A minibinder for a Chlamydiota type III secretion chaperone

The binder covers a patch near the N-terminus of its target, a type III secretion system chaperone from Chlamydiota. The patch consists of an exposed strand, the loops on either side of it and the end of a helix, and it mixes hydrophobic side chains with acidic ones. All structures and binding effects described here are computed, and none has been measured.

Target sequence: MNDFHRLMEDLGKLLDITLIPDKHHACVLNFEDEISVQLEADSSRHALTLATIIGEIPAGKFRELMLSMGLKYNALYPRAGTFAYRTNENQLVFFFQLPLENLQPETIEEALPPFIEKAKVWKESLSRGAIPPLEAPEAKKKPSLFDLKPGKKTEGL

Starting binder, 92 residues: MVFAFFKKGFIVNVLVEEDEDDPDKADVFIAVRRKNANPTDPPPAQVYEEEGAKNGEHTVTFDLGDRTVTVTVDLKDGDATVSVTIEDNDDQ

Modelled complex:
Amino acid sequence: MNDFHRLMEDLGKLLDITLIPDKHHACVLNFEDEISVQLEADSSRHALTLATIIGEIPAGKFRELMLSMGLKYNALYPRAGTFAYRTNENQLVFFFQLPLENLQPETIEEALPPFIEKAKVWKESLSRGAIPPLEAPEAKKKPSLFDLKPGKKTEGL
Amino acid sequence: MVFAFFKKGFIVNVLVEEDEDDPDKADVFIAVRRKNANPTDPPPAQVYEEEGAKNGEHTVTFDLGDRTVTVTVDLKDGDATVSVTIEDNDDQ
Repeated sequence: MNDFHRLMEDLGKLLDITLIPDKHHACVLNFEDEISVQLEADSSRHALTLATIIGEIPAGKFRELMLSMGLKYNALYPRAGTFAYRTNENQLVFFFQLPLENLQPETIEEALPPFIEKAKVWKESLSRGAIPPLEAPEAKKKPSLFDLKPGKKTEGL
Repeated sequence: MVFAFFKKGFIVNVLVEEDEDDPDKADVFIAVRRKNANPTDPPPAQVYEEEGAKNGEHTVTFDLGDRTVTVTVDLKDGDATVSVTIEDNDDQ
């Protein structure tokens, strides 16, 4: 894991902090007391995982709708991460994985803002009992998938 | 355990190392500084260190002129919970 330790040190320099992974190869970043992101590596999987807990989902119809929306979001491409549900804790989790091979700290820094933004929207919606939107309000029909290339119709996602 | 808080223009870094022999004790390191000062010459961090901190709540206050940063570390049986509060100082 020398490469992971060095990667975290370099990321710390970009973020102007000290990032020395603990013995479990994990670090926690807290942004404005709104989102805590755990960075964790598993050398056997060759991936760095960004993860955050969105929150506990109350039982009943709201849980069905929230999980259905999570599955719909997971079908989007590209997306800022992937929703998962921890049944033992009744928690919605959001995560994003990056391959460790040749992973640059700048790639992690670029992944964090959209990951955090999506997680904040869902966390706020969950806390007030509302179903979150699939797209950020200001990013309606985010064109990166569809209006990019002349003459190409993009419905293959 | 390593924590980094990016809040109100400050960076707060908290490191908690559990004592291998006594889970009721941990070493705590806290550093506080402003974010995005001169990138080539950032301001020095204000630092707090305590070796062998016992289980319970530990509160450390940093006076940074126009702001006060309060860091609370709650140690319990090898786990840590950290919170950060930043308030404007009345003396301006």

In the starting model, the binder's first strand lies alongside the target strand that runs from Cys27 to Phe31. Binder Val2, Ala4 and Phe6 make backbone hydrogen bonds along target Val28, Asn30 and Glu32. On one face of this pairing, binder Ala4 meets target Ile17, and Phe6 lies against target Leu15, Ile17 and Phe31. On the other, binder Phe3 and Phe5 rest on target Val28 and Asn30. The binder's second strand follows the target loop from Asp16 to Thr18, and salt bridges join binder Lys7 to target Asp33 and binder Arg33 to target Asp16.

Each mutant is built on the best design so far, called the template, and is compared with it.

1. V84I comes out behind in the prediction. Binder Val84 sits in the seventh strand and only grazes target Asp33, and the mutant yields no reliable model of the complex. So marginal a contact does not explain the loss, although the extra methyl group might disturb the binder's own packing. The starting design remains the template.

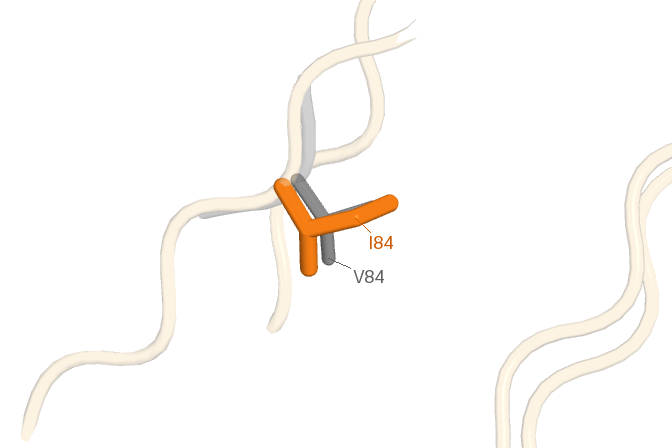
V84I, with no target residue near enough to draw; in the close-ups the old side chain is gray, the new one orange and target residues blue. The close-ups each come from a single predicted structure, whose polar contacts are dashed; the discussion ignores those that don't recur across predictions.

2. F5L+R33A is predicted to diminish binding. In the template, binder Phe5 covers target Asn30 from the first strand. Arg33 reaches from the third strand to target Asp16, lying against it, pairing with its carboxylate and donating a hydrogen bond to its backbone. The mutant cannot be placed on the target with confidence. Alanine can make neither polar interaction, and leucine lacks the flat face of the ring, but this mutant cannot tell us how the loss divides between them. Neither mutation is kept.

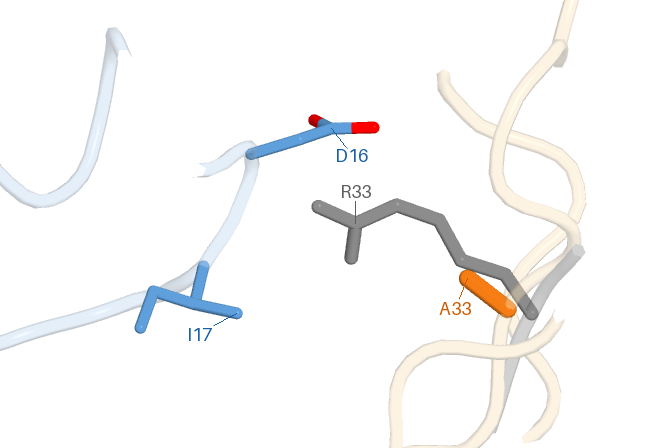
R33A laid onto the earlier design's pose, with target Asp16 and Ile17.

3. With R33E, the design again falls behind in the prediction. A carboxylate now takes the place of the binder guanidinium that engaged both the side chain and the backbone of target Asp16, and no dependable binding arrangement emerges. The likely reason is electrostatic: glutamate would repel the aspartate, and it has no hydrogen to offer a backbone carbonyl. The template keeps Arg33.

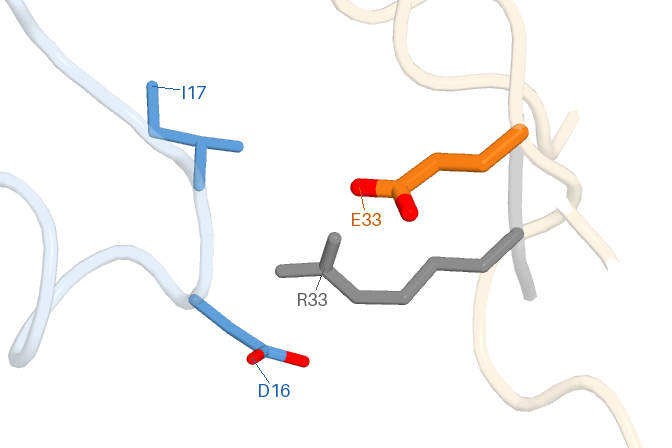
R33E beside target Asp16 and Ile17.

4. V2T is predicted to boost binding. Valine at this position, near the start of the binder's first strand, contributes only backbone pairing with target Val28. Threonine preserves that pairing, settles against target Leu19 and Cys27, and adds a hydrogen bond to the backbone of target Ile20. The two side chains are nearly the same shape and both suit a strand, so the gain plausibly comes from the hydroxyl, which ties this end of the strand to the target loop. This mutant becomes the template.

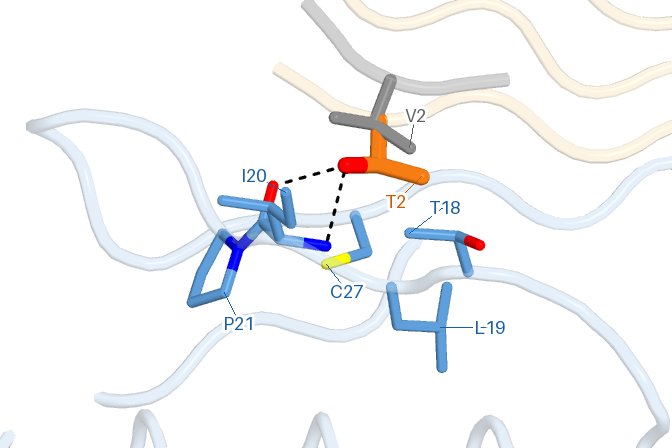
V2T among target Thr18, Leu19, Ile20, Pro21 and Cys27.

5. T2M comes out behind the new template in the prediction. Methionine still contacts target Leu19 and Cys27 and keeps the backbone pairing with Val28, but the hydrogen bond to Ile20 is gone. There is also a small rearrangement around target Ile17, which loses contact with binder Ala4 and gains it with binder Ile11. Since the local hydrophobic contacts survive, the result supports the idea that the hydroxyl is what this site rewards. Thr2 stays.

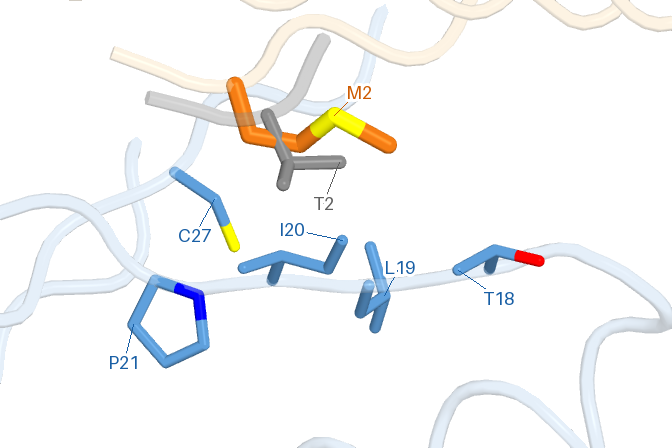
T2M with target Thr18, Leu19, Ile20, Pro21 and Cys27.

6. L15S is predicted to diminish binding. The binder's Leu15, in its second strand, leans on target Ile20, whereas serine makes no lasting contact with the target. A short polar side chain probably leaves the isoleucine uncovered, giving up a hydrophobic contact with nothing in return. The leucine is retained.

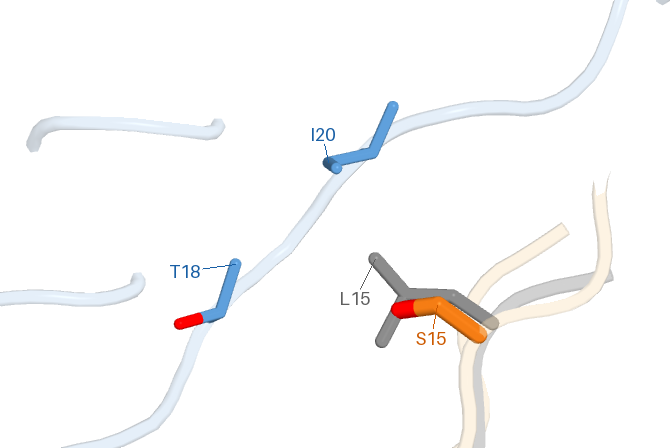
L15S near target Thr18 and Ile20.

7. A4M+E18Q comes out far behind in the prediction. Binder Ala4 lies in the middle of the paired strand, its backbone bonded to target Val28 and Asn30 and its methyl group against Ile17. Binder Glu18, in the second strand, forms a salt bridge with target Lys23. No trustworthy complex is found for the mutant. Methionine may be too large to fit while the backbones stay paired, and glutamine gives up the charge of the salt bridge. Either or both could be responsible, and both are dropped.

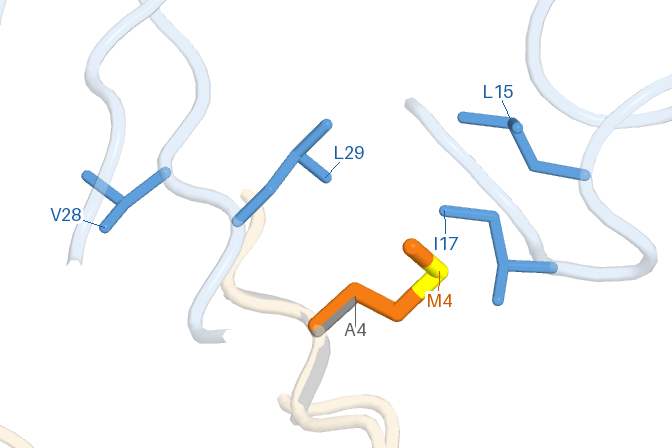
A4M laid onto the earlier design's pose, with target Leu15, Ile17, Val28 and Leu29.

8. For K7W, the prediction is diminished binding. Lys7, at the far end of the binder's first strand, lies against target Asp33 and forms a salt bridge with it. Tryptophan rests on target Glu32 instead, and the neighbouring binder Phe6 loses its backbone hydrogen bond to that residue. A new contact between binder Asn13 and target Ile17 does not make up the difference. This acidic loop seems better served by a flexible cation than by a bulky ring, which appears to loosen the end of the strand pairing. Lys7 stays.

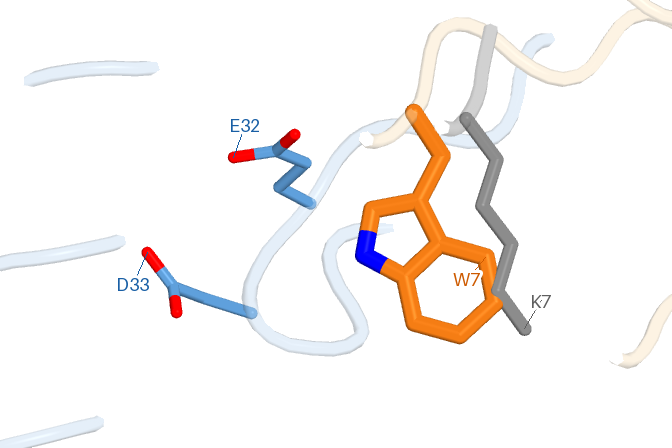
K7W next to target Glu32 and Asp33.

9. F5L, now on its own, is predicted to diminish binding sharply. The phenylalanine lies over target Asn30, and with leucine in its place the binder has no well-defined position on the target. Both residues are hydrophobic, so hydrophobicity alone is evidently not enough. A flat ring may cover the asparagine's planar amide better, or it may help hold the binder's strand in shape. The mutation could have contributed to the result for mutant 2, though that was built on an earlier template. Phe5 is kept.

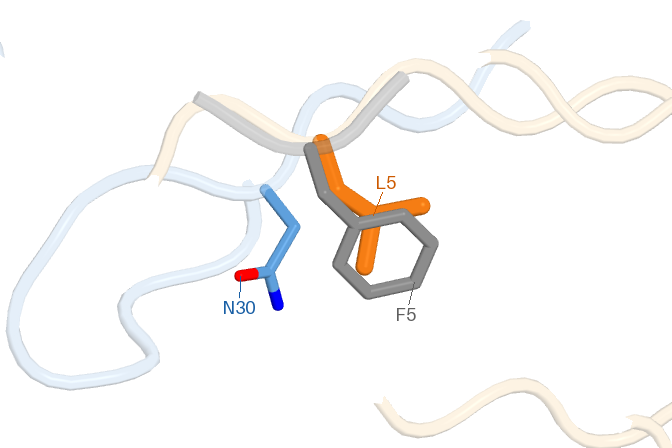
F5L with target Asn30.

10. F3I comes out far ahead in the prediction. Binder Phe3 rests on target Val28, while the isoleucine only brushes Val28 and Asn30. Further along the strand, however, binder Phe6 gains a contact with target Leu29. The lighter contact at position 3 does not itself explain so large a gain. One reading is that a β-branched residue favors the extended backbone and, being smaller, lets the strand seat more closely, so that Phe6 reaches further into its hydrophobic patch. The template now carries Thr2 and Ile3.

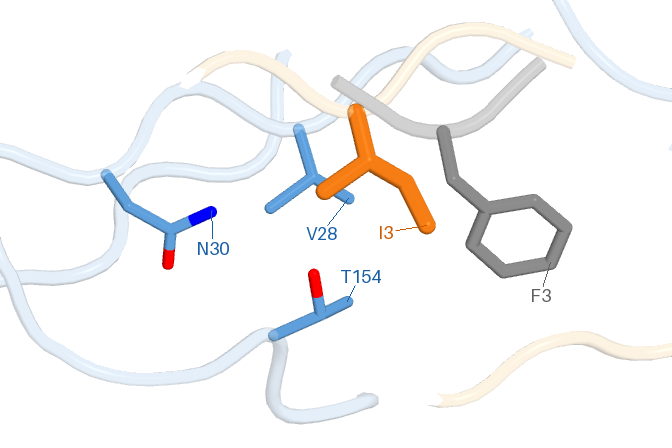
F3I with target Val28, Asn30 and Thr154.

11. M1F+T2I is predicted to diminish binding by a wide margin. The binder's first residue exchanges a glancing contact with target Asp22 for an equally faint one with His24. Ile2 touches target Leu19, Ile20 and Cys27 and still pairs with Val28, but it cannot hydrogen-bond to the Ile20 backbone through its side chain. That loss fits the pattern seen with valine and methionine, although the phenylalanine may share responsibility here. The template is unchanged.

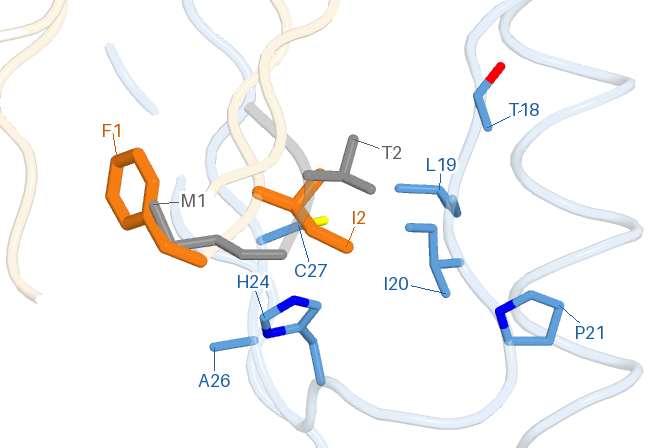
M1F+T2I with target residues including Leu19, Ile20, His24 and Cys27.

12. L15M comes out about level in the prediction. In the current template, binder Leu15 contacts target Thr18 and Ile20, and methionine keeps only the Ile20 contact. Taken with the serine mutant, this suggests that the position needs a hydrophobic side chain long enough to reach Ile20, with some freedom in its shape. With no gain to be had, Leu15 remains.

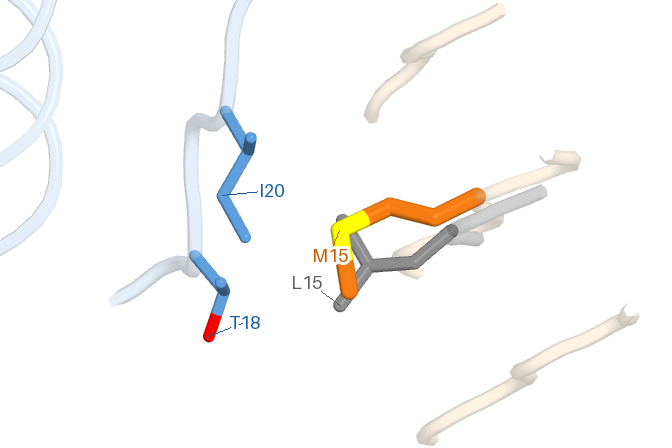
L15M beside target Thr18 and Ile20.

13. R33K+V84A is predicted to boost binding. Binder Lys33 lies against target Asp16 and keeps the salt bridge. It also makes the hydrogen bond to the Asp16 backbone, which arginine had in the starting design but lacks in this template. Neither valine nor alanine at binder position 84 makes persistent contact with the target. Lysine may fit the aspartate better, and alanine may help indirectly through the binder's fold, but the two effects cannot be separated. Both mutations enter the template.

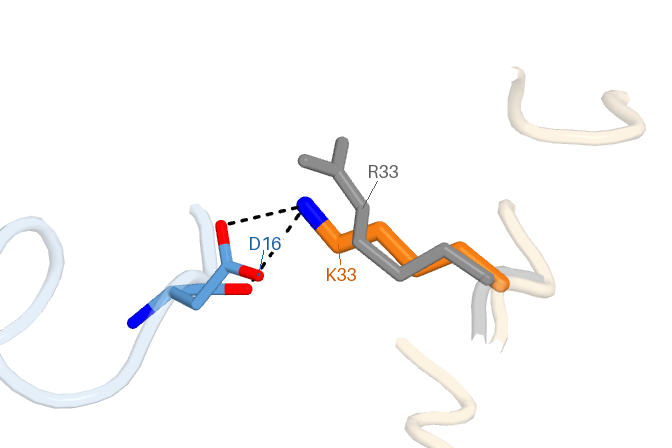
R33K with target Asp16.

14. F5Q+K7E falls far behind in the prediction. In the template, binder Phe5 covers target Asn30, and Lys7 lies along target Glu32 and Asp33, forming a salt bridge with the latter. The mutant gives no credible docked structure. It removes the ring and also brings a negative charge up to an acidic loop. Each change is plausibly harmful given the earlier mutants at these positions, but their shares are unknown. Neither is adopted.

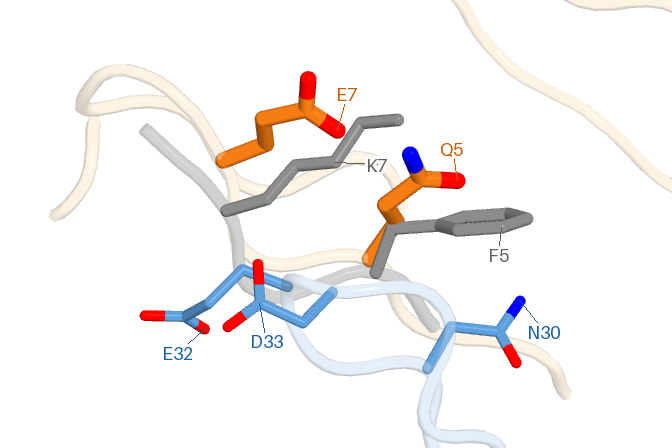
F5Q+K7E with target Asn30, Glu32 and Asp33.

15. D24K+N38D leaves predicted binding essentially unchanged. Both positions are in binder loops, and neither holds a contact with the target before or after mutation. Binder Leu15 loses its contact with target Ile20 without an evident penalty, so that contact is not indispensable in every setting. These charge changes are probably too far from the interface to matter much, and they are not carried forward.

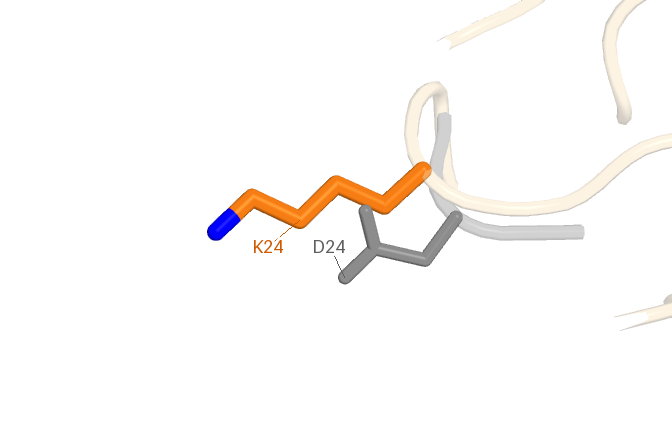
D24K, with no target residue close enough to be drawn.

16. E18D finishes about even with the template in the prediction. By this stage binder Glu18 only skims target Lys23, and the shorter aspartate does the same. The charge is conserved and the contact is peripheral, which would account for the indifference to length. Glu18 stays.

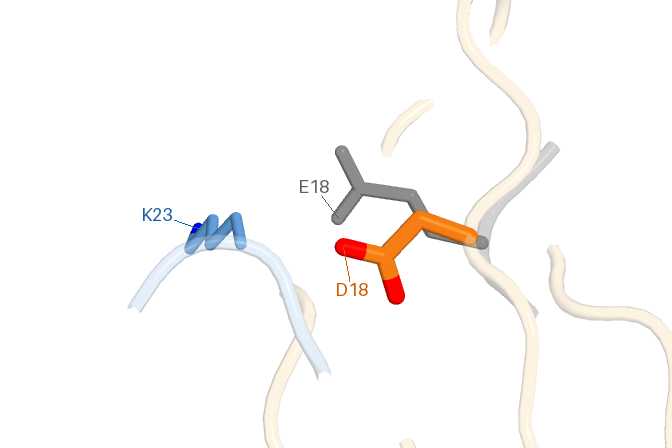
E18D near target Lys23.

The best design overall is mutant 13, which carries V2T+F3I+R33K+V84A. It comes out far ahead of the starting design in the prediction, and its interface is modelled with confidence.

Final binder: MTIAFFKKGFIVNVLVEEDEDDPDKADVFIAVKRKNANPTDPPPAQVYEEEGAKNGEHTVTFDLGDRTVTVTVDLKDGDATVSATIEDNDDQ

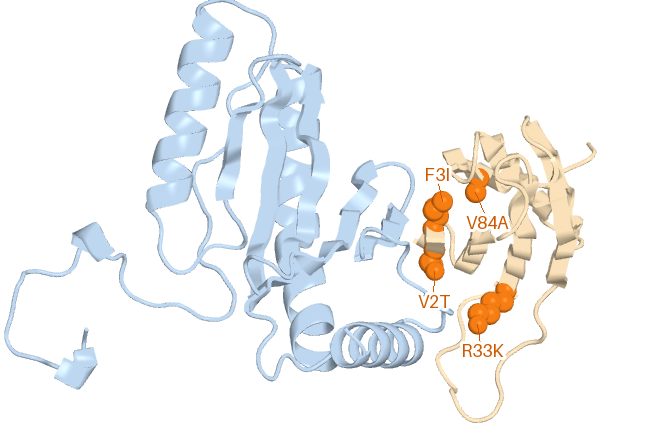
The final complex, with the target in pale blue, the binder in pale orange and the side chains that differ from the start as orange spheres.

For this target, the predictions favor a binder strand that pairs with the backbone from Val28 to Glu32 and carries well-matched side chains. At binder position 2 they favor threonine, whose hydroxyl reaches the backbone of target Ile20, over the hydrophobic residues tried. They favor isoleucine at position 3, beside target Val28, and phenylalanine at position 5, over target Asn30. A small residue looks safest at position 4, though a larger one was tried only in combination. Binder Phe6, never mutated, occupies the hydrophobic patch of target Leu15, Ile17, Leu29 and Phe31.

Around that strand, the predictions favor positive charges at binder position 7, facing target Glu32 and Asp33, and at position 33, facing target Asp16. Leucine or methionine suits binder position 15, near target Ile20. The changes to avoid are acidic residues opposite those acidic sites, tryptophan at position 7, loss of the hydroxyl at position 2 or the ring at position 5, serine at position 15 and, for reasons the contacts do not reveal, isoleucine at position 84.